# Tuning a nanobody against KdsC

KdsC is a bacterial enzyme, 3-deoxy-D-manno-octulosonate 8-phosphate phosphatase.

Target sequence: MTSPNGINGSGMEAAGKILASARKVRLVAFDVDGVLTDGKVSYTSSGEEIKSFNVRDGHAIRLARRAGLTVAFITGRKSPMVDIRAMDLGVEHVFQGVKDKIVVLDSLLSTLGLDHSQVAYMGDDLVDLPVLLKVGLGCAVADAPLEVRDRAAIVFDSPGGCGAARDLIVFILKAQNMWDSILKRYL

Starting nanobody: QVQLQESGGGLVQAGGSLRLSCAASGTIFNSFLVGWYRQAPGKERELVAGIFFVGITVYADSVKGRFTISRDNAKNTVYLQMNSLKPEDTAVYYCAVIKRERGRYSLVPDYWGQGTQVTVSS

Predicted structure:
């Protein structure tokens, strides 16, 4: 398709592809550590793990769900705090202790009747690459390793645990023309 | 309503670097897309680099790895760092803004700057 007003080229095609992919998204899936958290691992002296989540990411997840998007957490670690966070946010699809994230994602897609083009996935490390490379919107946080950032379809400005998940959700909601309606509730 | 002014163009030897700046009279950091476009003689304008409102960047294939778009929200300014310049990069470079998504997107800018010439000699 020729672009309006004679603006053509691979840059316009790249921008259009990202927007078209964002329009198709029905499932937004997140890695937890380094995406919903800042990636630090904290322990008490008795060995209890502590996780800190960003409240703005949490609010965005609630907005995504209210708008009809499905949200999932897919993490290689096992942590009761992830279950607590998911319950607090109403996230129904939480997969912990995952060895092969693409296998778990494929199973979830079968259950939901979706395909990979309808998925946005945000990751932060090499283990996320098989998912990032297959989904419609493979996304990286700002502080992901270069190898991940170079191969993601989108690299966000925000680091993990500092609003990156919110930024992805807001981008999708704007691309789907839902954001103005959502914003009106607060104006 | 938004006025855009580019600066930083000029003549540079192949392999050199330039940094373009685009200063805006009104806020642009909530704009849906802010982009650098270029128009070489006899060619159509092309999007060279764009930055969506949340920092998502896109690049034309011909400039990936050499050009970097960035922004400074406090100064209401967008930059294009152009490294490893080639004669093929010779063009007028324009800053342009898509202000809002209004229930659709067309990727056609609402506002354009006046342009700044970049000339890369062999």
């Amino acid at each position: 398709m020729t672009s309006p007003n004679g603006i053509n080229g691979s840059g316009m095609e790249a921008a259009g592809k990202i927007l078209a992919s964002a329009r198709k998204v029905r499932l937004v899936a997140f890695d937890v550590d380094g995406v919903l958290t800042d990636g630090k691992v904290s322990y008490t002296s008795s060995g209890e793990e502590i996780k800190s989540f960003n409240v703005r990411d949490g609010h965005a997840i609630r907005l995504a769900r209210r708008a009809g998007l499905t949200v999932a957490f897919i993490t290689g670690r096992k942590s009761p705090m992830v279950d607590i966070r998911a319950m607090d946010l109403g996230v129904e699809h939480v997969f912990q202790g995952v060895k092969d994230k693409i296998v778990v994602l494929d199973s979830l897609l079968s259950t939901l009747g979706l395909d990979h083009s309808q998925v946005a996935y945000m990751g932060d490390d090499l283990v996320d690459l098989p998912v990032l490379l297959k989904v419609g919107l493979g996304c990286a946080v700002a502080d992901a390793p270069l190898e991940v950032r170079d191969r993601a379809a989108i690299v966000f400005d925000s680091p993990g645990g500092c609003g990156a998940a919110r930024d992805l959700i807001v981008f999708i909601l704007k691309a789907q023309n839902m954001w103005d309606s959502i914003l009106k509730r607060y104006l | 309503q938004v006025q855009l002014q580019e600066s930083g163009g000029g003549l540079v030897q192949a392999g050199g670097s330039l940094r373009l700046s685009c200063a805006a009279s009104g806020t642009i950091f909530n704009s849906f897309l802010v982009g650098w476009y270029r128009q070489a003689p006899g060619k159509e304008r092309e999007l060279v680099a764009g930055i969506f409102f949340v920092g998502i960047t896109v690049y034309a294939d011909s400039v990936k790895g050499r050009f970097t778009i960035s922004r400074d929200n406090a100064k209401n300014t967008v930059y294009l760092q152009m490294n490893s310049l080639k004669p093929e990069d010779t063009a007028v470079y324009y800053c342009a803004v898509i202000k809002r998504e209004r229930g659709r997107y067309s990727l056609v800018p609402d506002y354009w700057g006046q342009g700044t010439q970049v000339t890369v000699s062999s």

The site combines the target's N-terminal segment, including I7, M12, A15 and L19, with a largely hydrophobic patch around I154, F156 and F171. The nanobody's framework meets the N-terminal end, its CDR2 loop covers the patch, and CDR3 reaches both M12 and D180 on the target.

Every structure and binding outcome here is computed rather than measured. Each mutant is compared with the parent sequence, the best design so far. All swaps are in the nanobody, which is numbered sequentially rather than by an antibody scheme.

## I to L at position 56, E to M at position 101

This pair brings a large predicted loss. The parent's I56 rests against target I154, F156 and F171, while its E101 only grazes K174 and N177. Leucine branches differently and may fit poorly, and methionine removes a negative charge near a lysine. With no reliable pose for the mutant, either could be responsible.

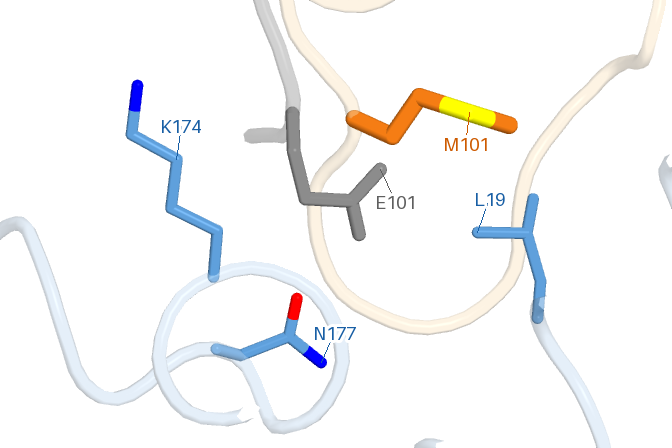
E to M at position 101, overlaid on the parent pose near target K174 and N177, with the old side chain gray, the new one orange and the target blue. Throughout, dashed lines are the polar contacts of just the one model drawn; the text counts only contacts that most of the models share.

## F to P at position 53, I to M at position 56

Computed binding falls sharply, and the complex cannot be modelled with confidence. The parent's F53 lies against target V170, F171 and K174. Proline would give up that broad aromatic surface and constrain CDR2, while flexible methionine may be a poor substitute for compact I56.

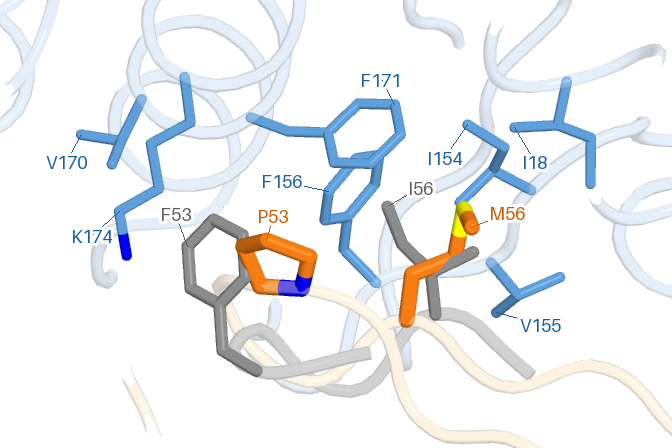
F to P at position 53 and I to M at position 56, with target I154, F156, F171 and K174.

## F to L at position 32, V to Y at position 58, L to I at position 107

This mutant is predicted to bind far worse. In the parent, F32 touches target L19 and K174, V58 meets A14 and A15, and L107 covers M12, A15 and L19. Tyrosine may be too bulky beside the alanines, but all three contacts change at once and no dependable pose emerges.

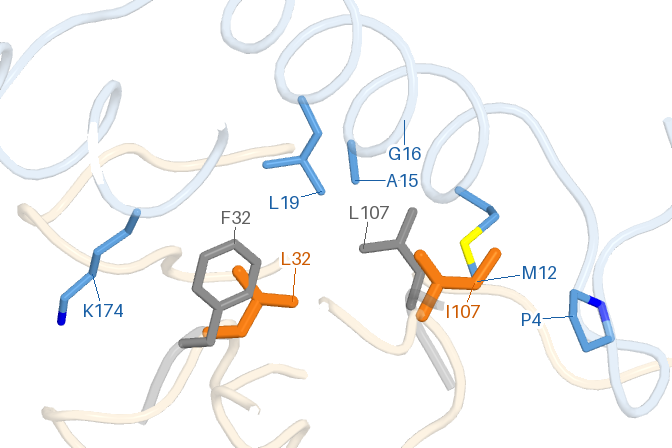
F to L at position 32 and L to I at position 107, overlaid on the parent pose by target M12, A15, L19 and K174.

## F to R at position 52, G to A at position 55

These swaps are expected to reduce affinity greatly, leaving no credible pose. Arginine would bring a charge where the parent's F52 sits against hydrophobic target L19 and F171, a likely mismatch. The nanobody's G55 only brushes target D157, and alanine's share of the loss is unknown.

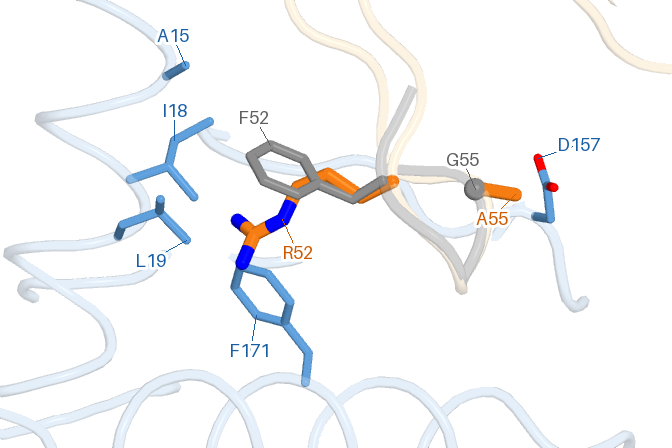
F to R at position 52 and G to A at position 55, overlaid on the parent pose near target L19, D157 and F171.

## F to V at position 52, V to S at position 108

The result is a much weaker predicted binder with no trustworthy pose. Valine keeps position 52 hydrophobic but may be too short to span target L19 and F171. Serine also makes position 108 smaller and polar, where the parent's valine leans on target N5.

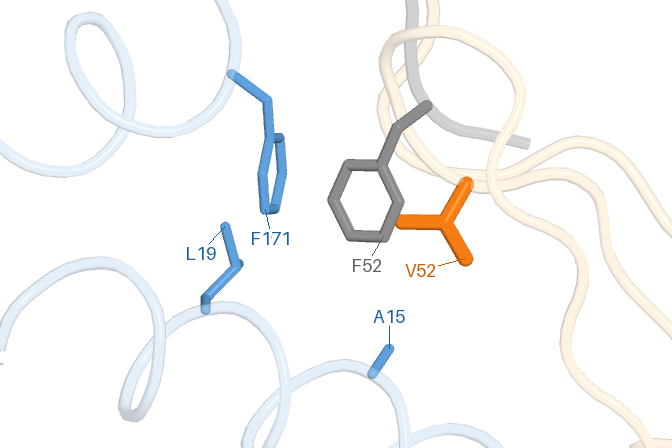
F to V at position 52, with target A15, L19 and F171.

## V to I at position 58, I to T at position 98

Computed binding goes up. The nanobody's V58 touched target A14 and A15, whereas I58 touches G11 and A15, so the extra carbon may settle well against these small residues. Position 98 has no persistent target contact before or after, though an indirect effect is possible. Both swaps enter the parent sequence.

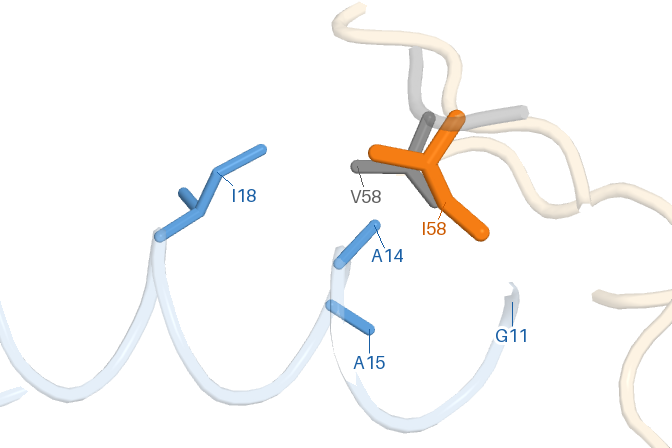
V to I at position 58, with target G11, A14 and A15.

## F to M at position 52, L to Y at position 107

A large predicted loss follows, without a reliable pose. The parent's F52 now contacts target A15, I18 and F171, and its L107 lies along M12, A15 and L19. Methionine adds flexibility at the first spot, while tyrosine's ring and hydroxyl may crowd the second.

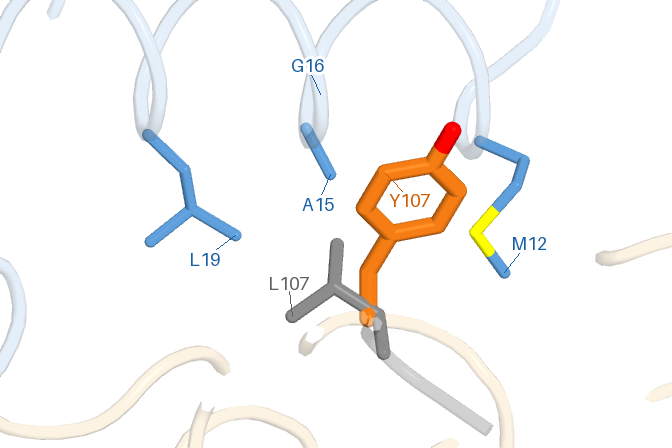
L to Y at position 107, with target M12, A15, G16 and L19.

## R to K at position 100, L to E at position 107

This mutant is expected to be a far weaker binder, and its placement is uncertain. The parent's R100 forms a salt bridge with target D180, and lysine keeps the charge with less reach. Glutamate at 107 seems the harsher change, setting a charge against nonpolar target M12, A15 and L19.

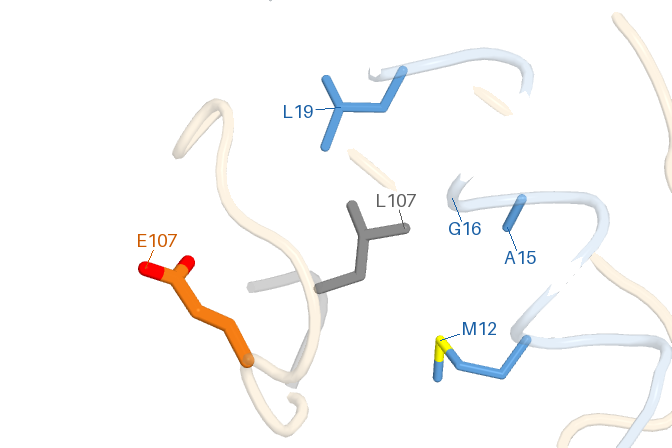
L to E at position 107, overlaid on the parent pose beside target M12, A15 and L19.

## F to I at position 52, G to L at position 55

Together these swaps give a predicted gain. The nanobody's I52 keeps target A15 and F171, trading I18 for L19. Where G55 merely skimmed target D157, L55 nestles against D167, V170 and F171.

Nearby, the nanobody's F53 leaves target V170 but gains L19, A175 and a backbone hydrogen bond with K174, while its F32 loses F171 and K174. Better hydrophobic coverage around target F171 is a plausible explanation, though neither swap is tested alone. Both are carried forward.

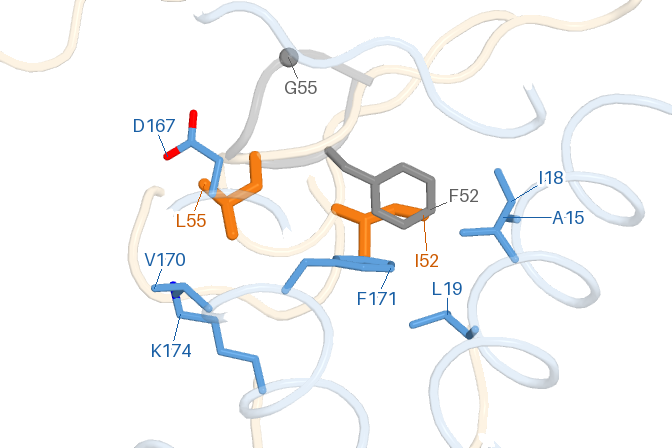
F to I at position 52 and G to L at position 55, with target A15, L19, D167, V170 and F171.

## F to M at position 53, I to R at position 56

Computed binding drops steeply, and the pose shifts. The parent's F53 engaged target L19, F171, K174 and A175, but M53 lands on I154 and F156, formerly covered by the nanobody's I56. Its replacement, R56, only grazes target I18, A152 and A153, and L55 loses D167, V170 and F171. Despite new contacts elsewhere, the pattern suggests that this patch disfavors a charged side chain, the loss of the ring, or both.

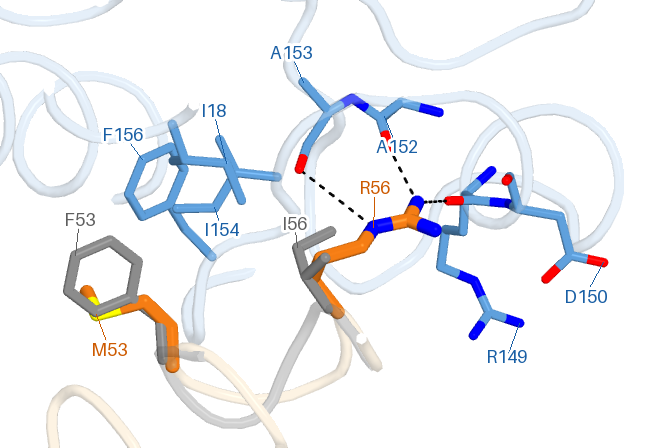
F to M at position 53 and I to R at position 56, with the old binder overlaid on the new pose near target I18, A152, A153, I154 and F156.

## L to G at position 55, I to L at position 56, I to V at position 58

This trio is predicted to bind much worse and yields no confident placement. Glycine removes the side chain that met target D167, V170 and F171, and valine shortens the one facing A15. Earlier parents had both G55 and V58, which casts suspicion on leucine at 56, seen here in a second large predicted loss.

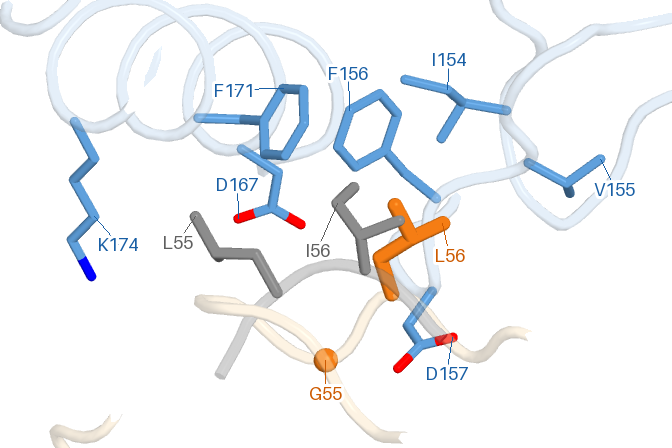
L to G at position 55 and I to L at position 56, with target I154, F156, D167 and F171.

## V to G at position 54, I to V at position 58, V to T at position 108

These swaps are expected to enhance affinity. Position 54 has no lasting target contact as either residue, position 58 keeps target A15, and T108 lightly touches target S3, P4 and N5 where valine pressed on N5. The contacts do not explain the gain, although glycine might ease the CDR2 turn. All three join the parent sequence.

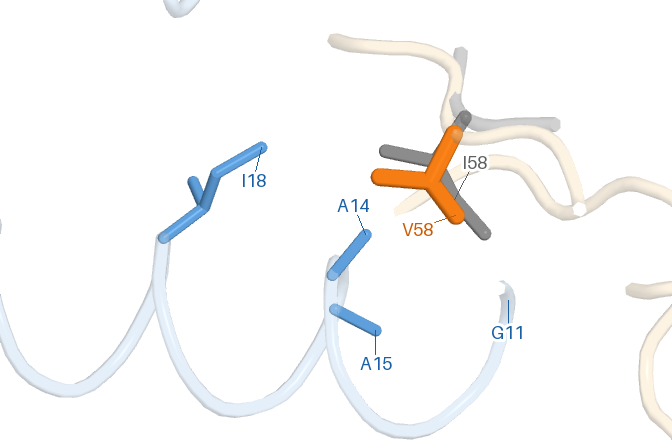
I to V at position 58, with target G11, A14 and A15.

## I to E at position 56, Y to V at position 59

Here the predicted loss is large, and no convincing pose is found. Glutamate would face the nonpolar target I154, F156 and F171 in place of I56, probably at a high cost in shed water. The nanobody's Y59 hardly touches target G11, making that swap the less obvious cause.

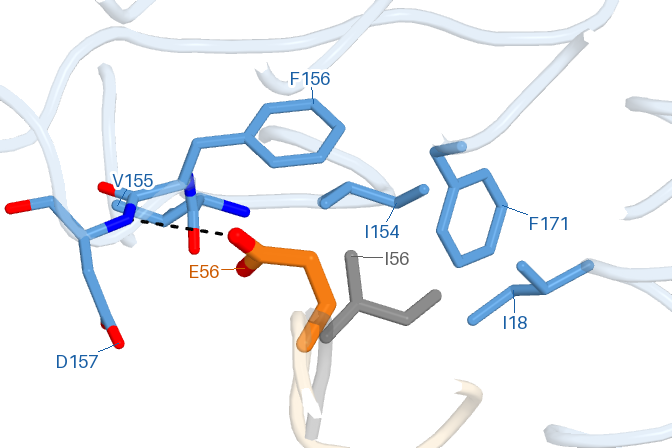
I to E at position 56, with target I154, F156 and F171.

## Y to R at position 59, S to G at position 106

Computed binding is essentially unchanged. Position 59 only skims target G11 with either side chain, and position 106 stays out of steady contact. The nanobody's L33 and Y105 pick up target M12, and Y105 also E13, while its F32 and I52 lose L19. These changes may cancel out, and the parent sequence stays.

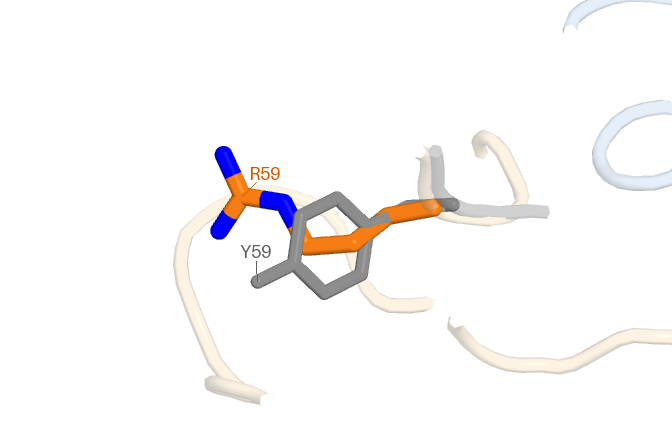
Y to R at position 59, with no target residue close enough to draw.

## L to F at position 107, P to W at position 109

The mutant is expected to bind far worse. The parent's L107 touches target M12 and A15, whereas F107 meets M12, G16 and L19. At 109, proline's contact with target I7 gives way to tryptophan against M12. The nanobody's W112 gains target P4, but I52 loses L19, L55 loses D167 and V58 loses A15. The bulky rings may be prying CDR2 from its seat.

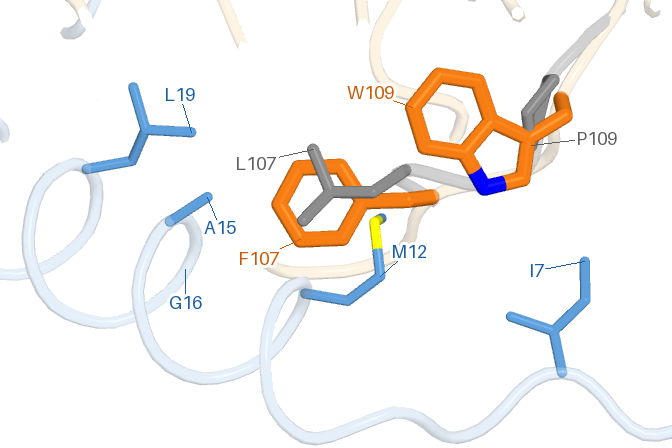
L to F at position 107 and P to W at position 109, with target I7, M12, A15 and L19.

## The best design and what KdsC wants

The best design comes from the mutant combining G54, V58 and T108, and it also carries I52, L55 and T98. It has a confidently modelled interface and is predicted to bind far better than the start.

Final nanobody: QVQLQESGGGLVQAGGSLRLSCAASGTIFNSFLVGWYRQAPGKERELVAGIIFGLITVYADSVKGRFTISRDNAKNTVYLQMNSLKPEDTAVYYCAVTKRERGRYSLTPDYWGQGTQVTVSS

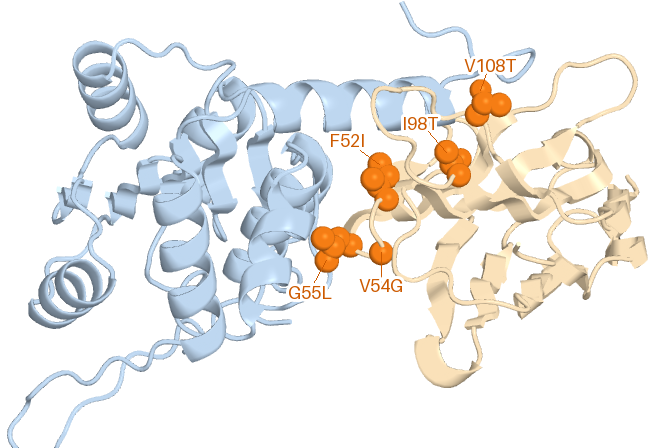
The final complex, with the target pale blue, the nanobody pale orange and side chains that differ from the start as orange spheres.

The predictions favor a closely fitted hydrophobic CDR2 around target F171: isoleucine at 52 paired with leucine at 55, phenylalanine at 53, and isoleucine at 56 against target I154 and F156. Every mutant that changes position 56 shows a large predicted loss, though always alongside other swaps.

They also favor modest aliphatic side chains along the target's N-terminal helix, with valine or isoleucine at 58 and leucine at 107. Around these, the nanobody's R100 pairs with target D180, its F32 meets L19, and its Y37, P109 and W112 surround I7. Framework E44, R45 and D61 supply hydrogen bonds to the target's N-terminal segment, although these go untested.

Positions 59 and 106 appear more tolerant. The changes the predictions argue against, all judged in combination, are charges at 52, 56 or 107, losing the ring at 53, and bulky aromatics at 58, 107 or 109.